# Side-chain swaps in a nanobody directed at FtsK

The target is the DNA translocase FtsK from Enterobacterales, represented by this sequence: MKRVAPQPENYDLQDDKLYPDAVQFVQTSGRATISGLQRHFRIGYNRAAHLIEAMERKGVVSAPTHDGTRTVIGEVVQ

The starting binder is a 120-residue nanobody (VHH): EVQLVESGGRLVRTGGSLRLSCAASGLTSPDSFDSWFRQAPGKEREVVADIEYASGRTWHADFVKGRFTISRDNAKNTVYLQMNSLKPEDTAVYYCARIEDEGYEDKYHWGQGTQVTVSS

Predicted structure:
């Protein structure tokens, strides 16, 4: 039935169901903050942080600057 | 300017209970979240629980599995972490944090931490 891939942690295959909605929220609002995601989606800190970090890895938002500011990336990052 | 002071950390035996307090001074933004983090020696700091100031909504990390409960007393501007069924792996410095949304950045305010040690 299920072919067992090595899944020591789920991290590599784990896309949060909120990820598409979170991307849309960030792209339309310009708010790339953990607390902004927490308030909008009514989720905890850890889930919001993972969403924003996933967006950074996929080029949707910048890495944080020294003051913690992130910007939404308007161009495709490959 | 927000200042956070944790208290209540001490040595307890496995299976014991402990309540941590985080007293805040200074103004509180309605949009803030309060959180408990912990850091064991040689490990990264990890979130244990958080509470939204305005709504009182709470979230807890899976590894506490209903053993820990975050709460807040708004009149005292104090956040609590009730810890039950403590295990040696809960040994860590526990930090409270206040996280404020300043538009395009999260502003973190950290306490100095309180040591919790759980003996076997």
């Amino acid at each position: 039935m299920k072919r067992v891939a090595p899944q020591p942690e789920n991290y590599d295959l784990q896309d949060d169901k909120l990820y598409p909605d979170a991307v849309q929220f960030v792209q339309t609002s310009g708010r790339a903050t953990i607390s902004g995601l927490q308030r909008h989606f009514r989720i905890g800190y850890n889930r919001a942080a993972h969403l924003i970090e996933a967006m950074e890895r996929k080029g949707v938002v910048s890495a944080p600057t020294h003051d913690g500011t992130r910007t939404v990336i308007g161009e495709v990052v490959q | 300017e927000v200042q956070l002071v944790e208290s209540g950390g001490r040595l307890v035996r496995t299976g014991g209970s402990l309540r941590l307090s985080c007293a805040a001074s200074g103004l509180t933004s309605p949009d803030s979240f309060d959180s408990w983090f912990r850091q064991a020696p040689g490990k990264e700091r990890e979130v244990v629980a958080d509470i939204e100031y305005a709504s009182g909504r709470t979230w807890h990390a899976d590894f506490v599995k209903g053993r820990f409960t975050i709460s807040r007393d708004n009149a005292k501007n104090t956040v609590y972490l009730q810890m039950n069924s403590l295990k040696p792996e809960d040994t860590a410095v526990y930090y409270c944090a206040r996280i404020e949304d300043e538009g395009y950045e999260d502003k973190y305010h950290w306490g100095q931490g309180t040591q919790v040690t759980v003996s076997s």

Residues are numbered sequentially along each chain, without an antibody numbering scheme. The structures and the effect of every swap are computed predictions, not measurements.

The site centres on a helical stretch of the target that carries I34, S35, Q38 and R39. The loop from G30 to T33 leads into it, and a turn through R42, I43 and G44 leads out to another helix bearing Y45 and N46. A separate target loop, D67 to R70, borders the site.

In the starting model, the binder surrounds target Y45 with framework residues F37 and V47, CDR2 residue D50, and CDR3 residues I99 and Y108. CDR1 lies against the central helix, CDR2 covers the turn, and the middle of CDR3 reaches over the start of the helix toward the neighbouring loops. Each step makes one swap in the best design so far, which I call the reference.

## 1. W59Y

The W59Y variant is predicted to gain affinity for the target. In CDR2, W59 rests against the target's R42–G44 turn. Tyrosine covers the same residues and adds a hydrogen bond to the backbone of target R42. A turn with accessible backbone plausibly suits a flat ring that also carries a hydroxyl. W59Y is carried forward.

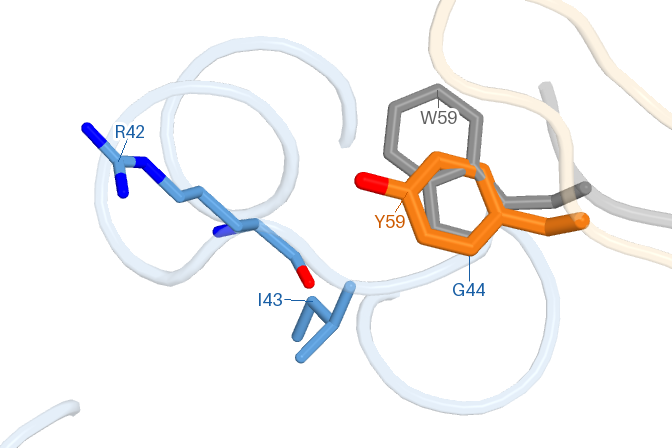
W59Y, with the old side chain in gray, the new one in orange, and target residues R42, I43 and G44 in blue. Dashes in these pictures mark polar contacts in a single prediction; only those that persist from model to model count as bonds in the text.

## 2. Y104N

My reading of the prediction is that Y104N strengthens binding. In the reference, Y104 of CDR3 only grazes target T33, T69 and R70. Asparagine settles against T69, and its main chain hydrogen-bonds to that of R70, although binder D101 loses its packing against target R39. Since the new bond is between backbones, I suspect the smaller residue helps by letting the loops approach each other. The reference becomes W59Y/Y104N.

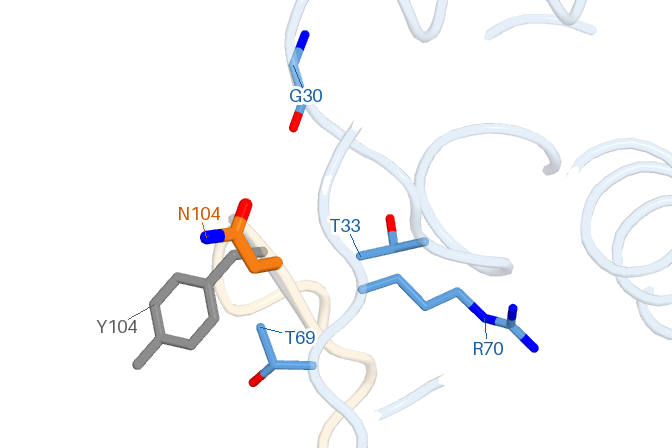
Y104N beside target residues G30, T33, T69 and R70.

## 3. F33D

For binding to the target, F33D is predicted to be very harmful. The ring of F33, in CDR1, lies across target S35, Q38 and R39 on the central helix. With aspartate there, the binder cannot be placed reliably, so there are no new contacts to read. An acid might seem a natural partner for R39, but this one removes a broad packing surface and is probably costly to bury. The reference keeps F33.

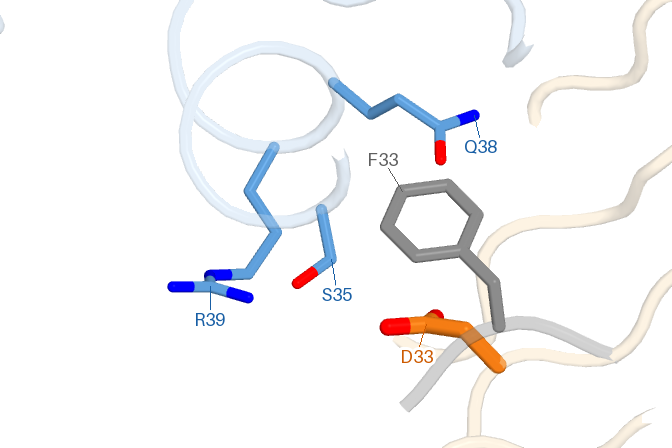
F33D laid onto the earlier design's pose, with target residues S35, Q38 and R39.

## 4. G103Y

Binding-wise, the G103Y variant is modelled as severely impaired. G103 of CDR3 only brushes target R31, A32 and T33, and the tyrosine variant yields no trustworthy complex. Light contact at a glycine need not mean there is space to fill. The loop may pass too close to the target for a ring, or need backbone angles that glycine adopts most easily. G103 stays.

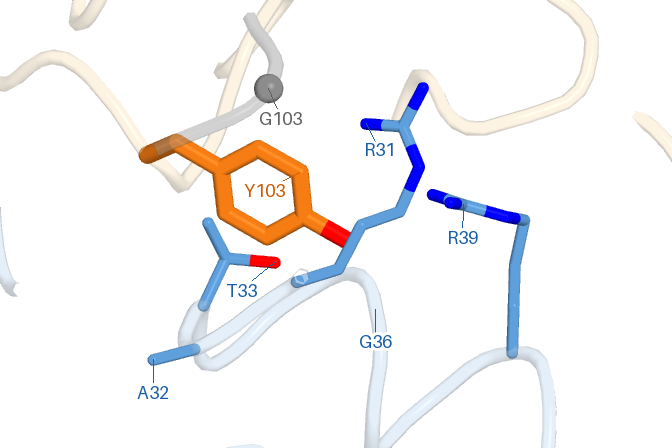
G103Y laid onto the earlier design's pose, with target residues R31, A32, T33, G36 and R39.

## 5. Y59I

Benchmarked against the reference, the Y59I variant ranks far lower for predicted binding. At this point binder Y59 covers the target's R42–G44 turn and hydrogen-bonds to the backbones of R42 and I43. With isoleucine, the binding geometry becomes uncertain. Tryptophan and tyrosine both sit against this turn, so I infer that it favors an aromatic face, which a short, branched side chain cannot offer. Y59 is retained.

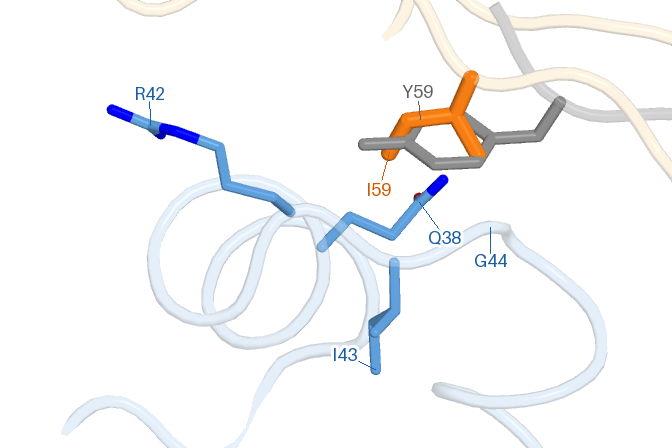
Y59I beside target residues Q38, R42, I43 and G44.

## 6. D31Y

The D31Y variant is expected to lose affinity for the target. D31 of CDR1 leans on target R39, and tyrosine does the same, while binder D101 regains its packing against that arginine. These contacts do not explain the loss. One possibility is that a negative charge near R39 helps even without a direct salt bridge. The swap is dropped.

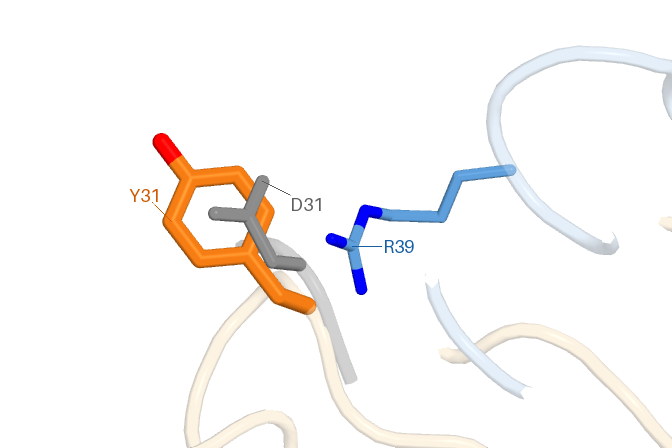
D31Y beside target residue R39.

## 7. F33M

My guess from the modelling is that F33M weakens binding. Where the binder's phenylalanine spans target S35, Q38 and R39, methionine touches only Q38.

The effects spread into CDR3. Binder D101 gains packing with target R31 and R39, and binder G103 makes a main-chain hydrogen bond to target A32. However, target Y45 loses its contact with binder I99 and its hydrogen bond to binder Y108, and binder D106 stops packing against target I34. This suggests that the ring helps set how the whole nanobody sits. The reference is unchanged.

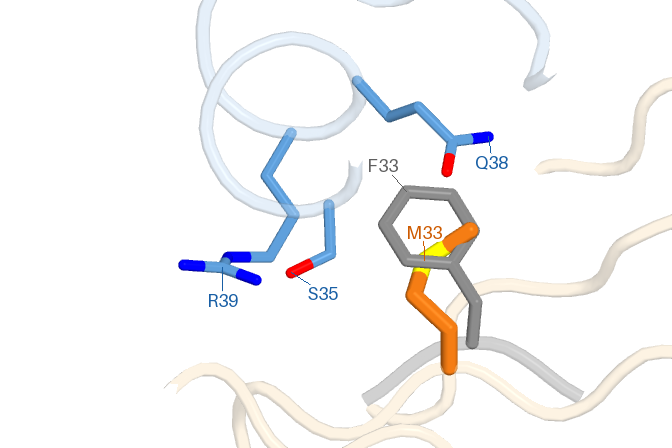
F33M beside target residues S35, Q38 and R39.

## 8. G103F

For binding to the target, G103F is computed to be highly damaging. As with tyrosine, the glycine's light touch on target R31 to T33 gives way to a complex too uncertain to interpret. Phenylalanine has no hydroxyl, so the likelier problem in both variants is the ring's bulk or the loss of glycine's flexibility in CDR3. The reference keeps G103.

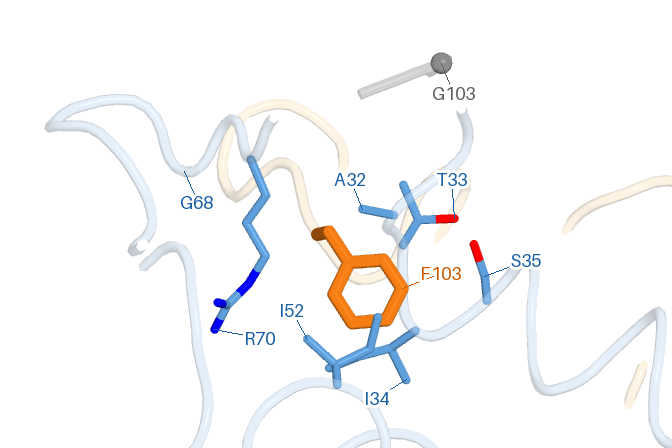
G103F laid onto the earlier design's pose, with target residues A32 to S35, I52, G68 and R70.

## 9. E105R

Binding-wise, the E105R variant is predicted to be greatly improved. E105 of CDR3 hydrogen-bonds to target T69, but it also holds a negative charge close to target D67. Arginine instead lies along target D67 and G68 and hydrogen-bonds to the D67 backbone. Binder D101 also gains packing against target R31 and R39.

No salt bridge to D67 appears, so I read the gain as relief of charge repulsion together with a closer fit to this loop. The reference becomes W59Y/Y104N/E105R.

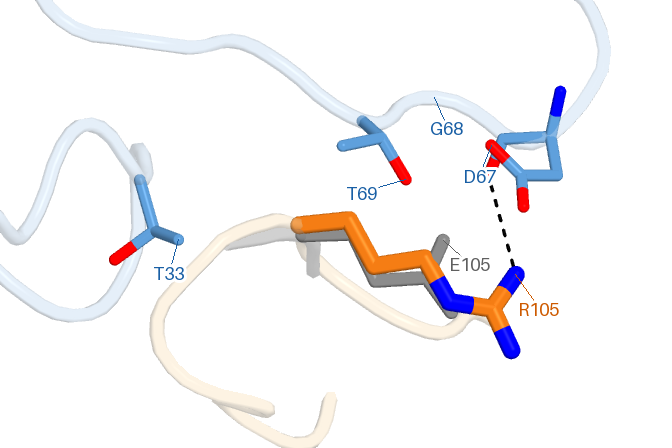
E105R beside target residues T33, D67, G68 and T69.

## 10. D101L

Set against the reference, the D101L variant ranks far lower for computed binding. D101 of CDR3 forms salt bridges with target R31 and R39, and hydrogen-bonds to target T33 and the backbone of G36. Leucine has a similar shape and still touches T33 and R39, but it can make none of those polar interactions. Further along CDR3, N104 lets go of target T69 and R70, and R105 loses target G68. The carboxylate therefore seems to anchor the loop, and it stays.

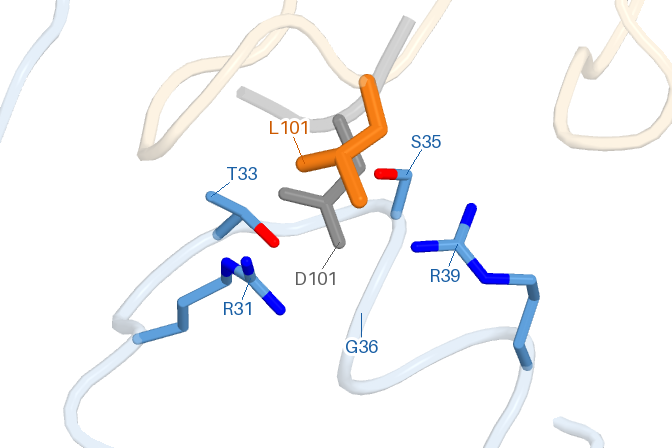
D101L beside target residues R31, T33, S35, G36 and R39.

## 11. Y108G

The Y108G variant is predicted to lose affinity. Y108, late in CDR3, lies against target Y45 and hydrogen-bonds to it, whereas glycine makes no lasting contact with the target. The simplest interpretation is that the swap removes one wall of the pocket around Y45, perhaps loosening the binder's backbone too. Y108 is retained.

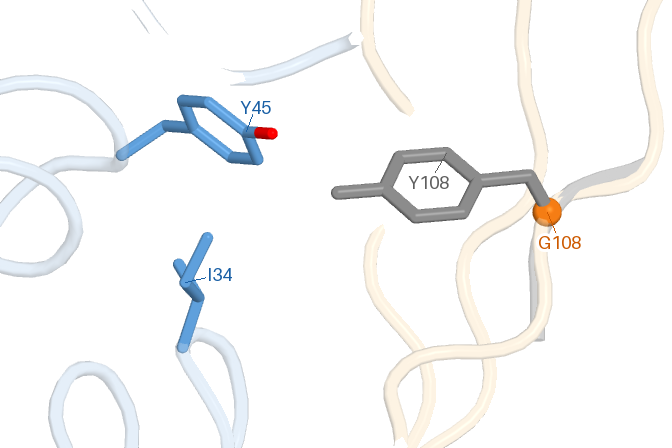
Y108G beside target residues I34 and Y45.

## 12. D101Y

Going by the prediction, I expect D101Y to weaken binding. Tyrosine stays in contact with target R31 and T33 but gives up the aspartate's salt bridges and hydrogen bonds. Binder N104 again loses target T69 and R70, and binder D31 loses its backbone hydrogen bond to target R39. That arginine now forms a salt bridge with binder E52. The penalty is smaller than with leucine, though the contacts do not establish why. The reference keeps D101.

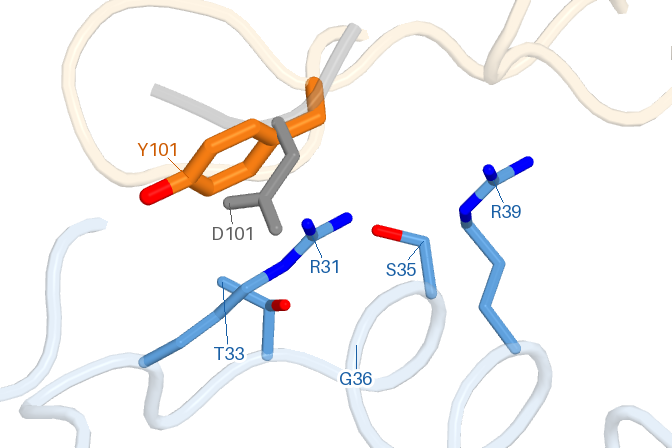
D101Y beside target residues R31, T33, S35, G36 and R39.

## 13. F33L

For modelled binding to the target, F33L is very harmful. Leucine in CDR1 keeps the phenylalanine's contact with target S35 but misses Q38 and R39. Binder E52 comes up against target R39, while packing is lost between binder V47 and target N46, binder I99 and target Y45, and binder D106 and target T33. As with methionine, hydrophobicity alone appears insufficient, and the disturbance reaches well beyond the swap. F33 stays.

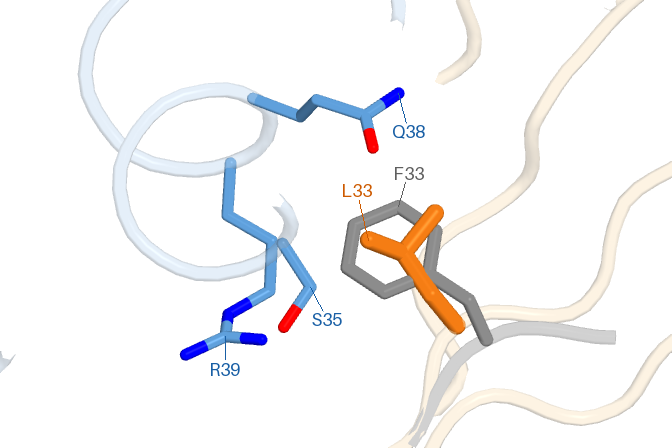
F33L beside target residues S35, Q38 and R39.

## 14. D106L

Binding-wise, the D106L variant is expected to be badly impaired. D106 of CDR3 nestles against target T33 and I34, hydrogen-bonding to the backbones of I34 and S35 and to the S35 side chain. This looks like a helix cap, in which a carboxylate accepts bonds from the free amide groups at the start of a helix. Leucine cannot do that, which may be why the variant has no dependable bound arrangement. D106 is retained.

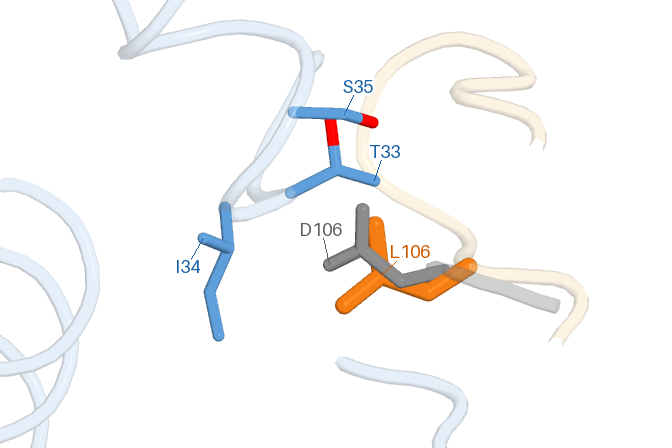
D106L laid onto the earlier design's pose, with target residues T33, I34 and S35.

## 15. D101W

Compared with the reference, the D101W variant ranks far lower for predicted binding. The aspartate's polar network is replaced by packing against target R31 alone. Binder D106 shifts its packing from target T33 and I34 to S35. Target R39 loses its hydrogen bond to the backbone of binder D31 and forms salt bridges with binder D31 and E52. Pairing R39 with other acids apparently does not make up for the missing aspartate at binder position 101. The swap is dropped.

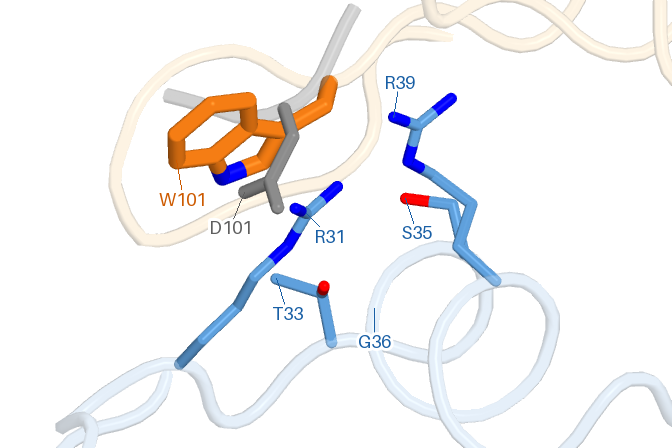
D101W beside target residues R31, T33, S35, G36 and R39.

## 16. F33W

The F33W variant is predicted to suffer a large loss of affinity. Despite its size, tryptophan in CDR1 contacts only target Q38, where phenylalanine also reaches S35 and R39. Binder Y59 gains a hydrogen bond to the backbone of target I43, while binder D101 loses packing against target R39. I infer that this spot selects for the size and shape of a phenyl ring, since a larger aromatic does not substitute. The reference is unchanged.

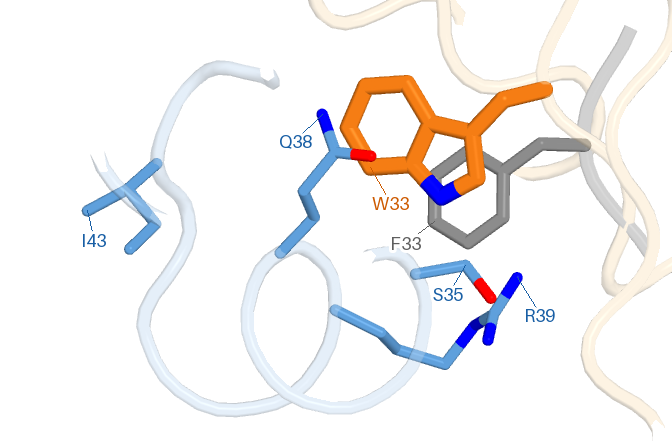
F33W beside target residues S35, Q38, R39 and I43.

## The final design

The best design in the series is W59Y/Y104N/E105R, which ranks far above the start for predicted binding and has a confidently modelled interface.

Its sequence is: EVQLVESGGRLVRTGGSLRLSCAASGLTSPDSFDSWFRQAPGKEREVVADIEYASGRTYHADFVKGRFTISRDNAKNTVYLQMNSLKPEDTAVYYCARIEDEGNRDKYHWGQGTQVTVSS

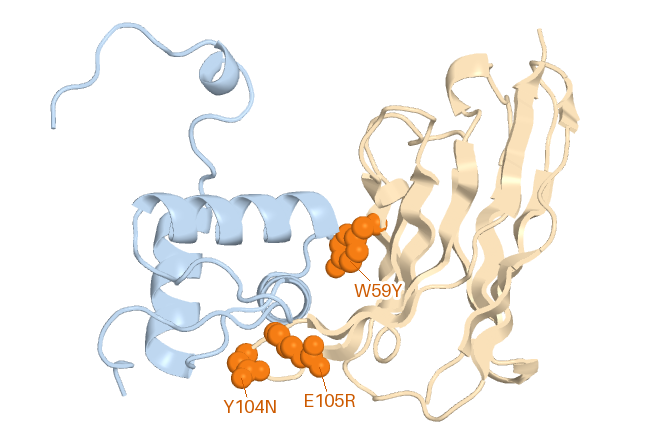
The whole final complex, with the target in pale blue, the binder in pale orange, and the side chains that differ from the start as orange spheres.

## What this target wants from a binder

Around the central helix, the predictions favor short, precisely placed acids. Binder D101 bridges target R31 and R39, and binder D106 meets the backbone of target I34 and S35. Beside the target's D67–R70 loop the preference changes, with arginine favored over glutamate at binder position 105 and asparagine over tyrosine at 104. Charge seems best matched patch by patch.

The predictions also favor particular rings: binder F33 across target S35, Q38 and R39, binder Y59 over the target's R42–G44 turn, and binder Y108 against target Y45. Binder F37, V47, D50 and I99 complete the surroundings of Y45, though no swap tests them.

The changes to avoid, on this computed evidence, are hydrophobic or aromatic replacements for binder D101, leucine for D106, tyrosine for D31, a bulky ring in place of G103, and removal of the ring at 59 or 108. At binder position 33, even methionine, leucine and tryptophan are predicted to bind less well than phenylalanine.